Engineer: The target is an acylphosphatase from an unclassified member of the Chlamydiota, possibly a single domain of the protein. Its sequence is: MKKELHAIFKGCVQGVFFRATIVRHADNFPITGTVQNLSDGSVELYAQGEEATLLTFLNTITQNPGSARLTSVTHDLSEITTPLSSFQIKY

The starting design is a minibinder of 88 residues: QKLILFLNLFKKISEMSFEEVVELADKIFSENPIFGLSIEDVTYEERVNVYRKIYEKYKDNESFTFNDFLQEAFLKLAKLLKEKRKSQ

Predicted complex (target, then binder):
Amino acid sequence: MKKELHAIFKGCVQGVFFRATIVRHADNFPITGTVQNLSDGSVELYAQGEEATLLTFLNTITQNPGSARLTSVTHDLSEITTPLSSFQIKY
Amino acid sequence: QKLILFLNLFKKISEMSFEEVVELADKIFSENPIFGLSIEDVTYEERVNVYRKIYEKYKDNESFTFNDFLQEAFLKLAKLLKEKRKSQ
């Protein structure tokens, strides 16, 4: 059963190609979703897929953040209400 | 170079000419390899075509910044560089 992961990344995460890094990681997983800079300086991720895959994807991001420096990562899992067809940066 | 980057990251693409965006972006990517790959592996014309498609898609979006442009360009150039290596 597919779930939706919602994650918020805080730290030095904007202006350092972090959204592109997340998309690059996503290419290695059968997931859909969006990643977006928020006005408070954080990065917001929505990802949809199998729960174990989503958690592995999240761990991959936190272990390989590229030039970003993470100070906080929060997440939750929920049911999908609006299925997504691709993984892309949301502006 | 750091000053130029800081001053331009938050500028809206809608307030920049295509020529200005290309000059700044291509300089940044020439100086910073994309996932370890040099952009010189694709032609200037190919890189400009990537920049043009992004600029035309987003130039009327008042929320789309130069930072957002760099994110899109990074991804598309990465894909192009990867494809170039497969064909070799």
């Amino acid at each position: 059963m597919k779930k939706e992961l919602h994650a918020i990344f805080k730290g030095c995460v904007q202006g350092v190609f972090f959204r592109a890094t997340i998309v690059r990681h996503a290419d290695n997983f059968p997931i859909t979703g969006t990643v977006q800079n928020l006005s408070d300086g954080s990065v917001e991720l929505y990802a949809q897929g199998e729960e174990a895959t989503l958690l592995t994807f999240l761990n991959t991001i936190t272990q390989n953040p590229g030039s970003a420096r993470l100070t906080s990562v929060t997440h939750d899992l929920s049911e999908i209400t609006t299925p997504l067809s691709s993984f892309q940066i949301k502006y | 170079q750091k000053l130029i980057l800081f001053l331009n990251l938050f500028k809206k693409i809608s307030e920049m000419s295509f020529e200005e965006v290309v000059e700044l972006a291509d300089k940044i990517f020439s100086e910073n390899p994309i996932f370890g790959l040099s952009i010189e592996d694709v032609t200037y014309e190919e890189r400009v075509n990537v920049y043009r498609k992004i600029y035309e898609k987003y130039k009327d979006n008042e929320s789309f910044t130069f930072n957002d442009f760099l994110q899109e360009a990074f991804l598309k150039l990465a894909k192009l560089l990867k494809e170039k290596r497969k064909s070799q």

Which part of the target are we looking at?

Analyst: Target residues F18, R19, A20, V23 and R24 form a helical stretch, with Q14, G15, F17 and Y91 in loops and N37 and I89 in strands. The site therefore mixes aromatic and aliphatic surfaces with positive charge. All structures and outcomes here are computed predictions, untested by experiment.

Engineer: The starting design is the current lead. Would you expect F35W with D68W to help it engage the target?

Analyst: No, the pair should hinder engagement. It puts bulky tryptophans in a binder loop and in helix 4, the latter at the cost of a negative charge. Neither the current lead nor this candidate can be placed reliably on the target, so contacts cannot explain the decline.

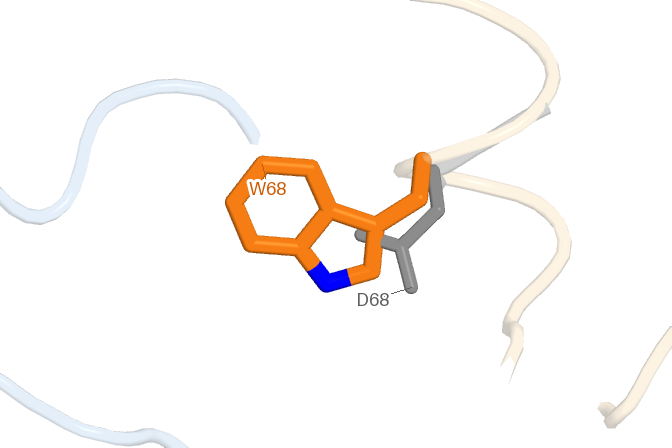
D68W, with the earlier binder overlaid on the new pose, the old side chain gray and the new one orange; target residues, otherwise blue, are too distant to appear. These views use one predicted model apiece and draw its polar contacts as dashes; a bond that most other predictions lack is treated as absent in the text.

Engineer: What do L70F and L75I do to the strength of the complex?

Analyst: They are predicted to weaken it. Both positions in binder helix 4 stay hydrophobic, one gaining a ring and the other a branch near the backbone. The binding mode remains uncertain.

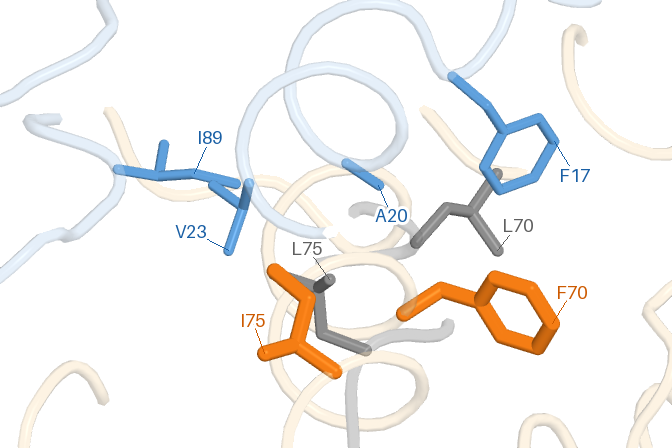
L70F and L75I with target residues F17, A20, V23 and I89.

Engineer: Does the candidate with F29V and L70W weaken or strengthen the association?

Analyst: It weakens the modelled association. Binder helix 2 loses an aromatic ring while helix 4 gains a larger one, and this redistribution of bulk yields no dependable placement.

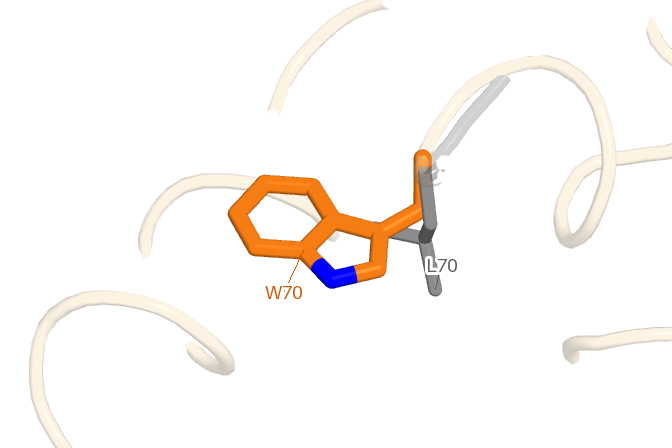
L70W, with the earlier binder overlaid on the new pose and no target residue near enough to draw.

Engineer: Can you tell me whether F29H with F64I weakens or strengthens the binder's grip?

Analyst: The expected grip is weaker. A phenylalanine in binder helix 2 becomes a more polar histidine, and another in a loop becomes aliphatic. There are no trustworthy contacts to show which edit matters.

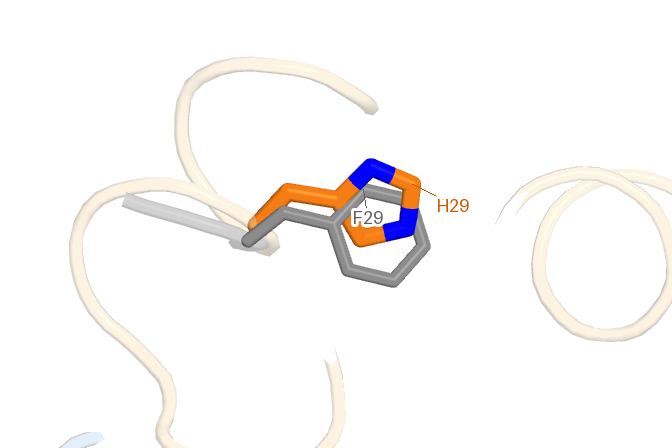
F29H after superimposing the earlier binder on the new pose, with no target residue in range.

Engineer: With D68T and L75I, is binding tightened or loosened?

Analyst: Loosened, going by the prediction. Threonine and isoleucine both branch at the beta carbon, which often suits helices poorly. That might matter in binder helix 4, but with the pose unresolved it is conjecture.

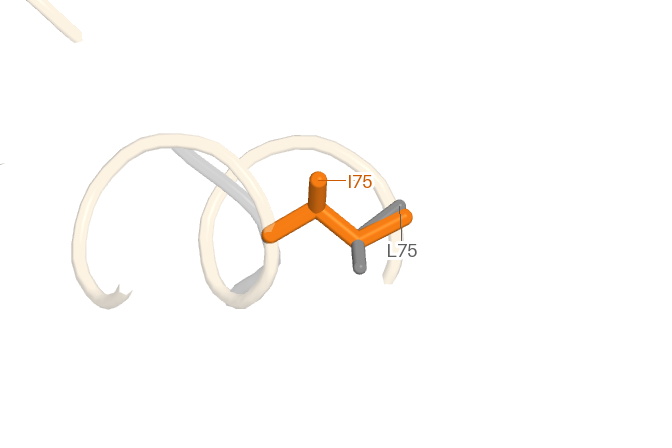
L75I, with the earlier binder laid over the new pose and the target too distant to show.

Engineer: If D68L and L75Y were the only differences from the current lead, would binding remain the same?

Analyst: No, it is predicted to decrease. Binder helix 4 trades an acid for a hydrophobic side chain and a leucine for a larger, hydroxyl-bearing ring. Where they meet the target is unclear.

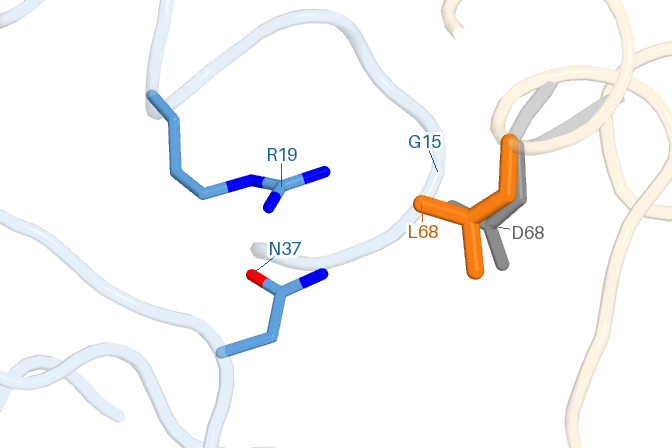
D68L with target G15, R19 and N37, the earlier binder overlaid on the new pose.

Engineer: Would you expect F35M with E72D to help engagement?

Analyst: No, I would expect them to hinder it. The binder loop swaps a rigid ring for a flexible chain, and the acid in helix 4 shortens by one carbon. No reliable interface emerges.

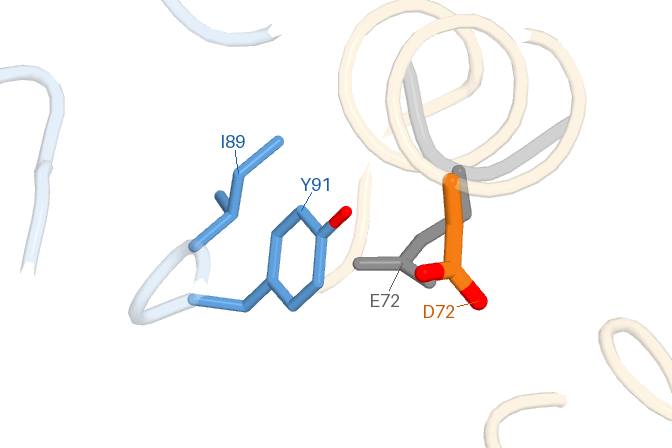
E72D with target residues I89 and Y91.

Engineer: What do F35V and Y58T do to the complex?

Analyst: They weaken it in the prediction. Aromatic residues in the binder's loop and helix 3 give way to small branched ones. That leaves less surface for packing, though the pose is too doubtful to identify a lost contact.

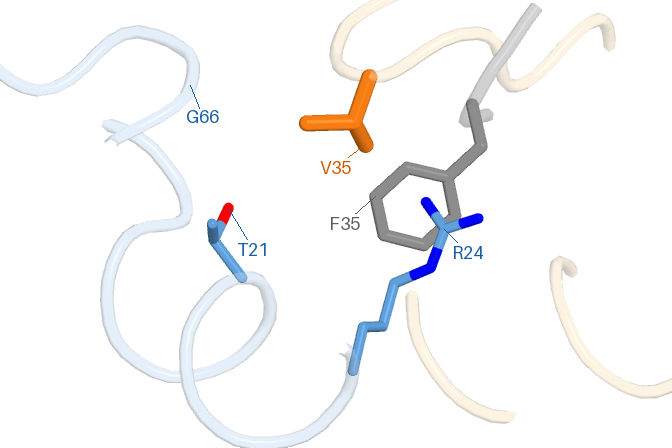
F35V with target residues T21, R24 and G66.

Engineer: Does Q71F with F74M weaken or strengthen the association?

Analyst: The computed association is weaker. Binder helix 4 loses an amide capable of hydrogen bonding, and its ring effectively moves back about one turn. The placement is still too uncertain to supply a cause.

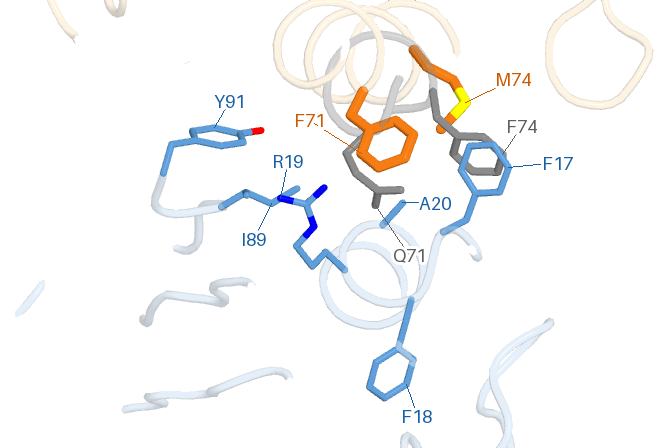
Q71F and F74M with target F17, F18, R19, A20, I89 and Y91.

Engineer: Do F64Y and E72Y weaken or strengthen the grip?

Analyst: They should weaken it. A ring in a binder loop gains a hydroxyl, and an acid in helix 4 becomes aromatic. Neither tyrosine can be assigned a partner on the target with confidence.

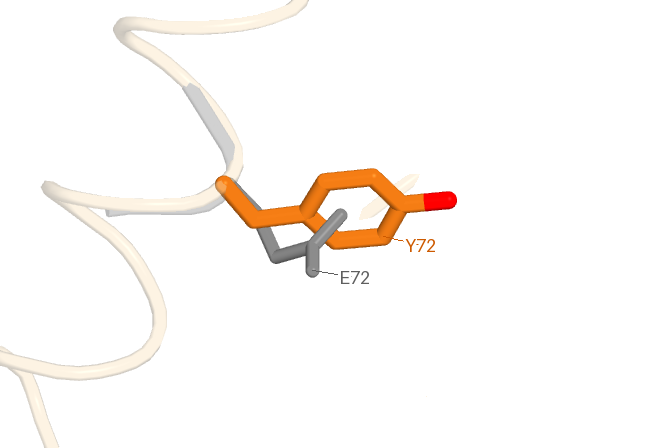
E72Y, with the earlier binder superimposed on the new pose and no target residue close enough to include.

Engineer: With N67Y and D68L, is binding tighter or looser?

Analyst: Looser, as modelled. Adjacent small polar residues in binder helix 4 become larger and more hydrophobic, but the added nonpolar surface does not define a binding mode.

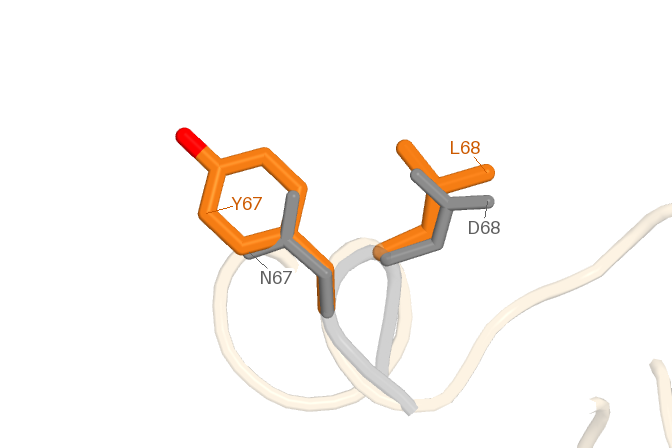
N67Y and D68L, with the earlier binder overlaid on the new pose and the target out of range.

Engineer: If only D68M and Q71R separated a candidate from the current lead, would binding stay the same?

Analyst: No, predicted binding falls. Binder helix 4 loses a negative charge and gains a positive one. That could be unwelcome near the target's arginines, although no dependable pose supports the inference.

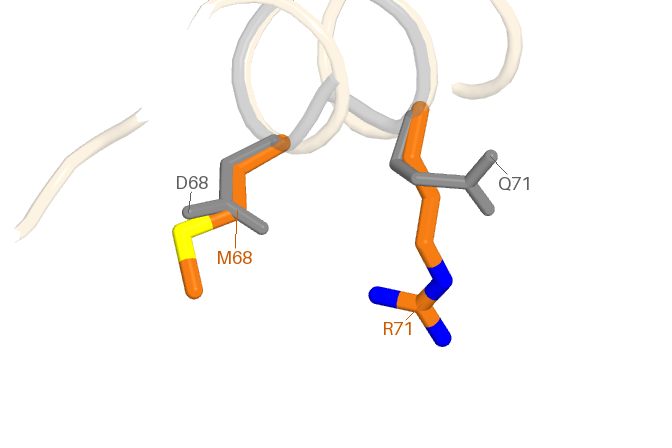
D68M and Q71R, with the earlier binder laid over the new pose and no target residue nearby to draw.

Engineer: Would you expect Q71I and E72W to help the binder engage?

Analyst: No, they are expected to hinder it. Hydrophobic side chains replace polar neighbors in binder helix 4, and the contacts are again too uncertain to interpret. The starting design remains the current lead, with none of the edits so far retained.

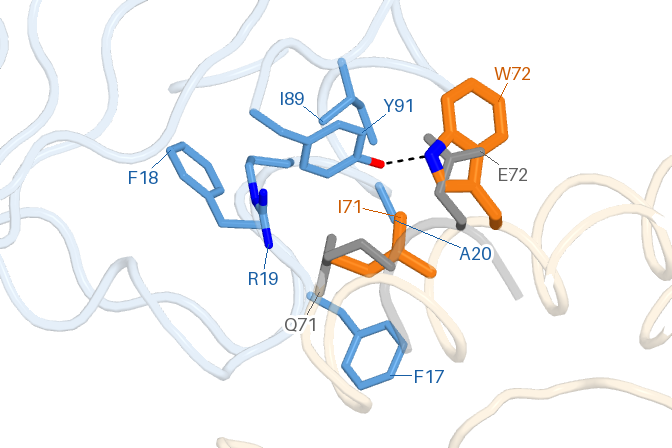
Q71I and E72W with target F17, F18, R19, A20, I89 and Y91.

Engineer: What do N32M and F35E do to the strength of the complex?

Analyst: They are predicted to strengthen it greatly, and the binder now takes up a well-defined position. Both edits lie in a binder loop. M32 rests against target F17, a good match between a flexible nonpolar chain and an aromatic ring. E35 lies along target R24 and forms a salt bridge with it.

Pairing a hydrophobic contact with a complementary charge plausibly fixes the binder's orientation, though neither edit is tested alone. Both carry forward, and this candidate becomes the current lead.

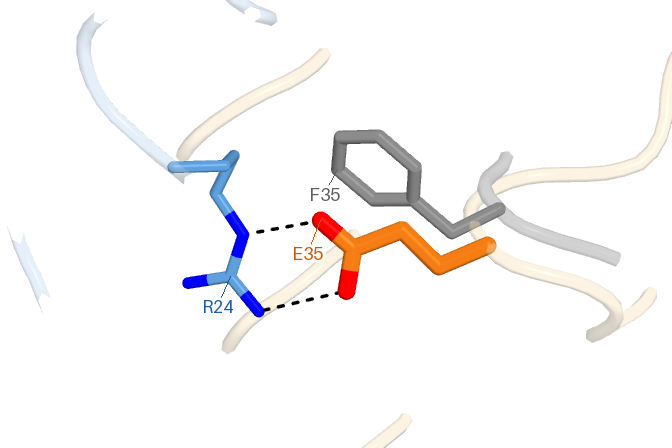
F35E with target residue R24.

Engineer: Does the candidate with F74V and A78F weaken or strengthen the association?

Analyst: Neither, as predicted binding is about the same. In binder helix 4, V74 still touches target F17 and A20, as F74 does. F78 packs against target R24, which the small A78 only grazes.

Elsewhere, binder I34 gains contact with target F17 while binder M32 loses it, and binder E35 loses both its packing and its salt bridge with target R24. The gains and losses may cancel. The current lead stays as it is.

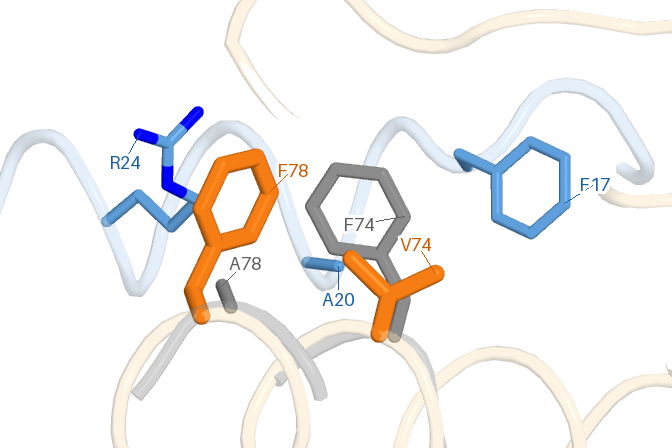
F74V and A78F with target residues F17, A20 and R24.

Engineer: Can you tell me whether N67D with A78F weakens or strengthens the grip?

Analyst: It strengthens the predicted grip by a wide margin. In binder helix 4, N67 only brushes target G15, R19 and N37. Aspartate is nearly the same size but negatively charged, and D67 forms a salt bridge with target R19 and hydrogen bonds to target N37 and the backbone of target G15.

Farther along the helix, F78 again turns a glancing contact with target R24 into packing. Binder L9 also gains contact with target G15, and binder K82 no longer sits close to target R24, which may ease repulsion between positive charges.

Since A78F brings no net gain alongside F74V, it is tempting to credit D67. But this candidate also keeps F74 and the E35 salt bridge, so the contributions cannot be separated. Both edits join the current lead.

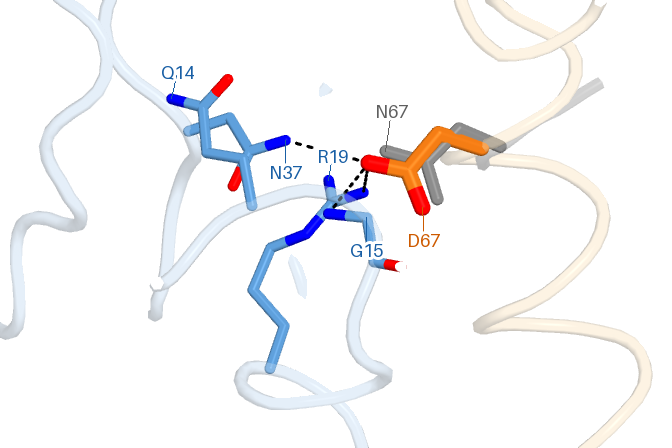
N67D with target residues Q14, G15, R19 and N37.

Engineer: With F74L and L75Y, is binding tightened or loosened?

Analyst: Greatly loosened, according to the prediction. In binder helix 4, L74 retains the contacts that F74 makes with target F17 and A20. Binder L75 sits against target A20, V23 and R24, whereas Y75 keeps only V23 of these and reaches to target D27, packing against it and forming a hydrogen bond.

Binder E35 meanwhile exchanges its packing and salt bridge with target R24 for a backbone hydrogen bond, and binder D67 loses its hydrogen bond to target G15. Tyrosine may be too large for the space and shift the interface, though losing the ring at position 74 could also contribute. Neither edit is kept.

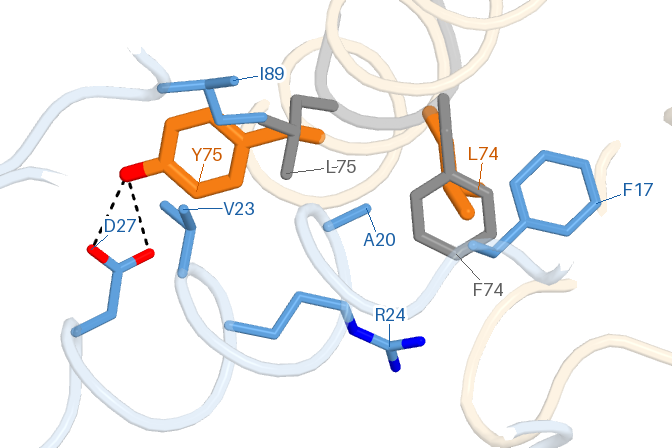
F74L and L75Y with target F17, A20, V23, R24, D27 and I89.

Engineer: Which design is best overall?

Analyst: The one carrying N32M, F35E, N67D and A78F, which has a confidently modelled interface and is predicted to bind far better than the start. Its sequence is: QKLILFLNLFKKISEMSFEEVVELADKIFSEMPIEGLSIEDVTYEERVNVYRKIYEKYKDNESFTFDDFLQEAFLKLFKLLKEKRKSQ

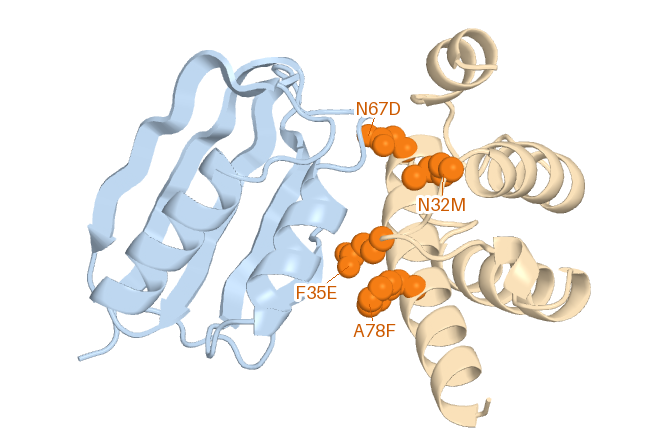
The whole final complex, with the target pale blue, the binder pale orange and the side chains that differ from the start as orange spheres.

Engineer: What does this target want from a binder?

Analyst: The predictions favor acids facing the target's arginines, around a hydrophobic center. Binder E35 pairs with target R24, and binder D67 and D68 pair with target R19, with the short D67 also making hydrogen bonds. Target F17 takes nonpolar side chains, supplied by binder F29, M32, L70 and F74. A leucine at binder position 75 covers target A20, V23 and R24, and a ring at position 78 adds packing against that arginine.

Binder Q71 contacts target F17, R19 and I89 while hydrogen bonding to the backbone of target A20, which suggests a long polar side chain belongs there. Target Y91 is met by binder Y58, F64, D68 and E72, the last adding a hydrogen bond.

The predictions disfavor combining a smaller residue at binder position 74 with tyrosine at 75. Candidates that replace binder D68, Q71 or E72 also all fare worse, though paired edits and uncertain poses make that weaker evidence. What they favor is new contact that leaves the existing salt bridges and hydrophobic packing intact.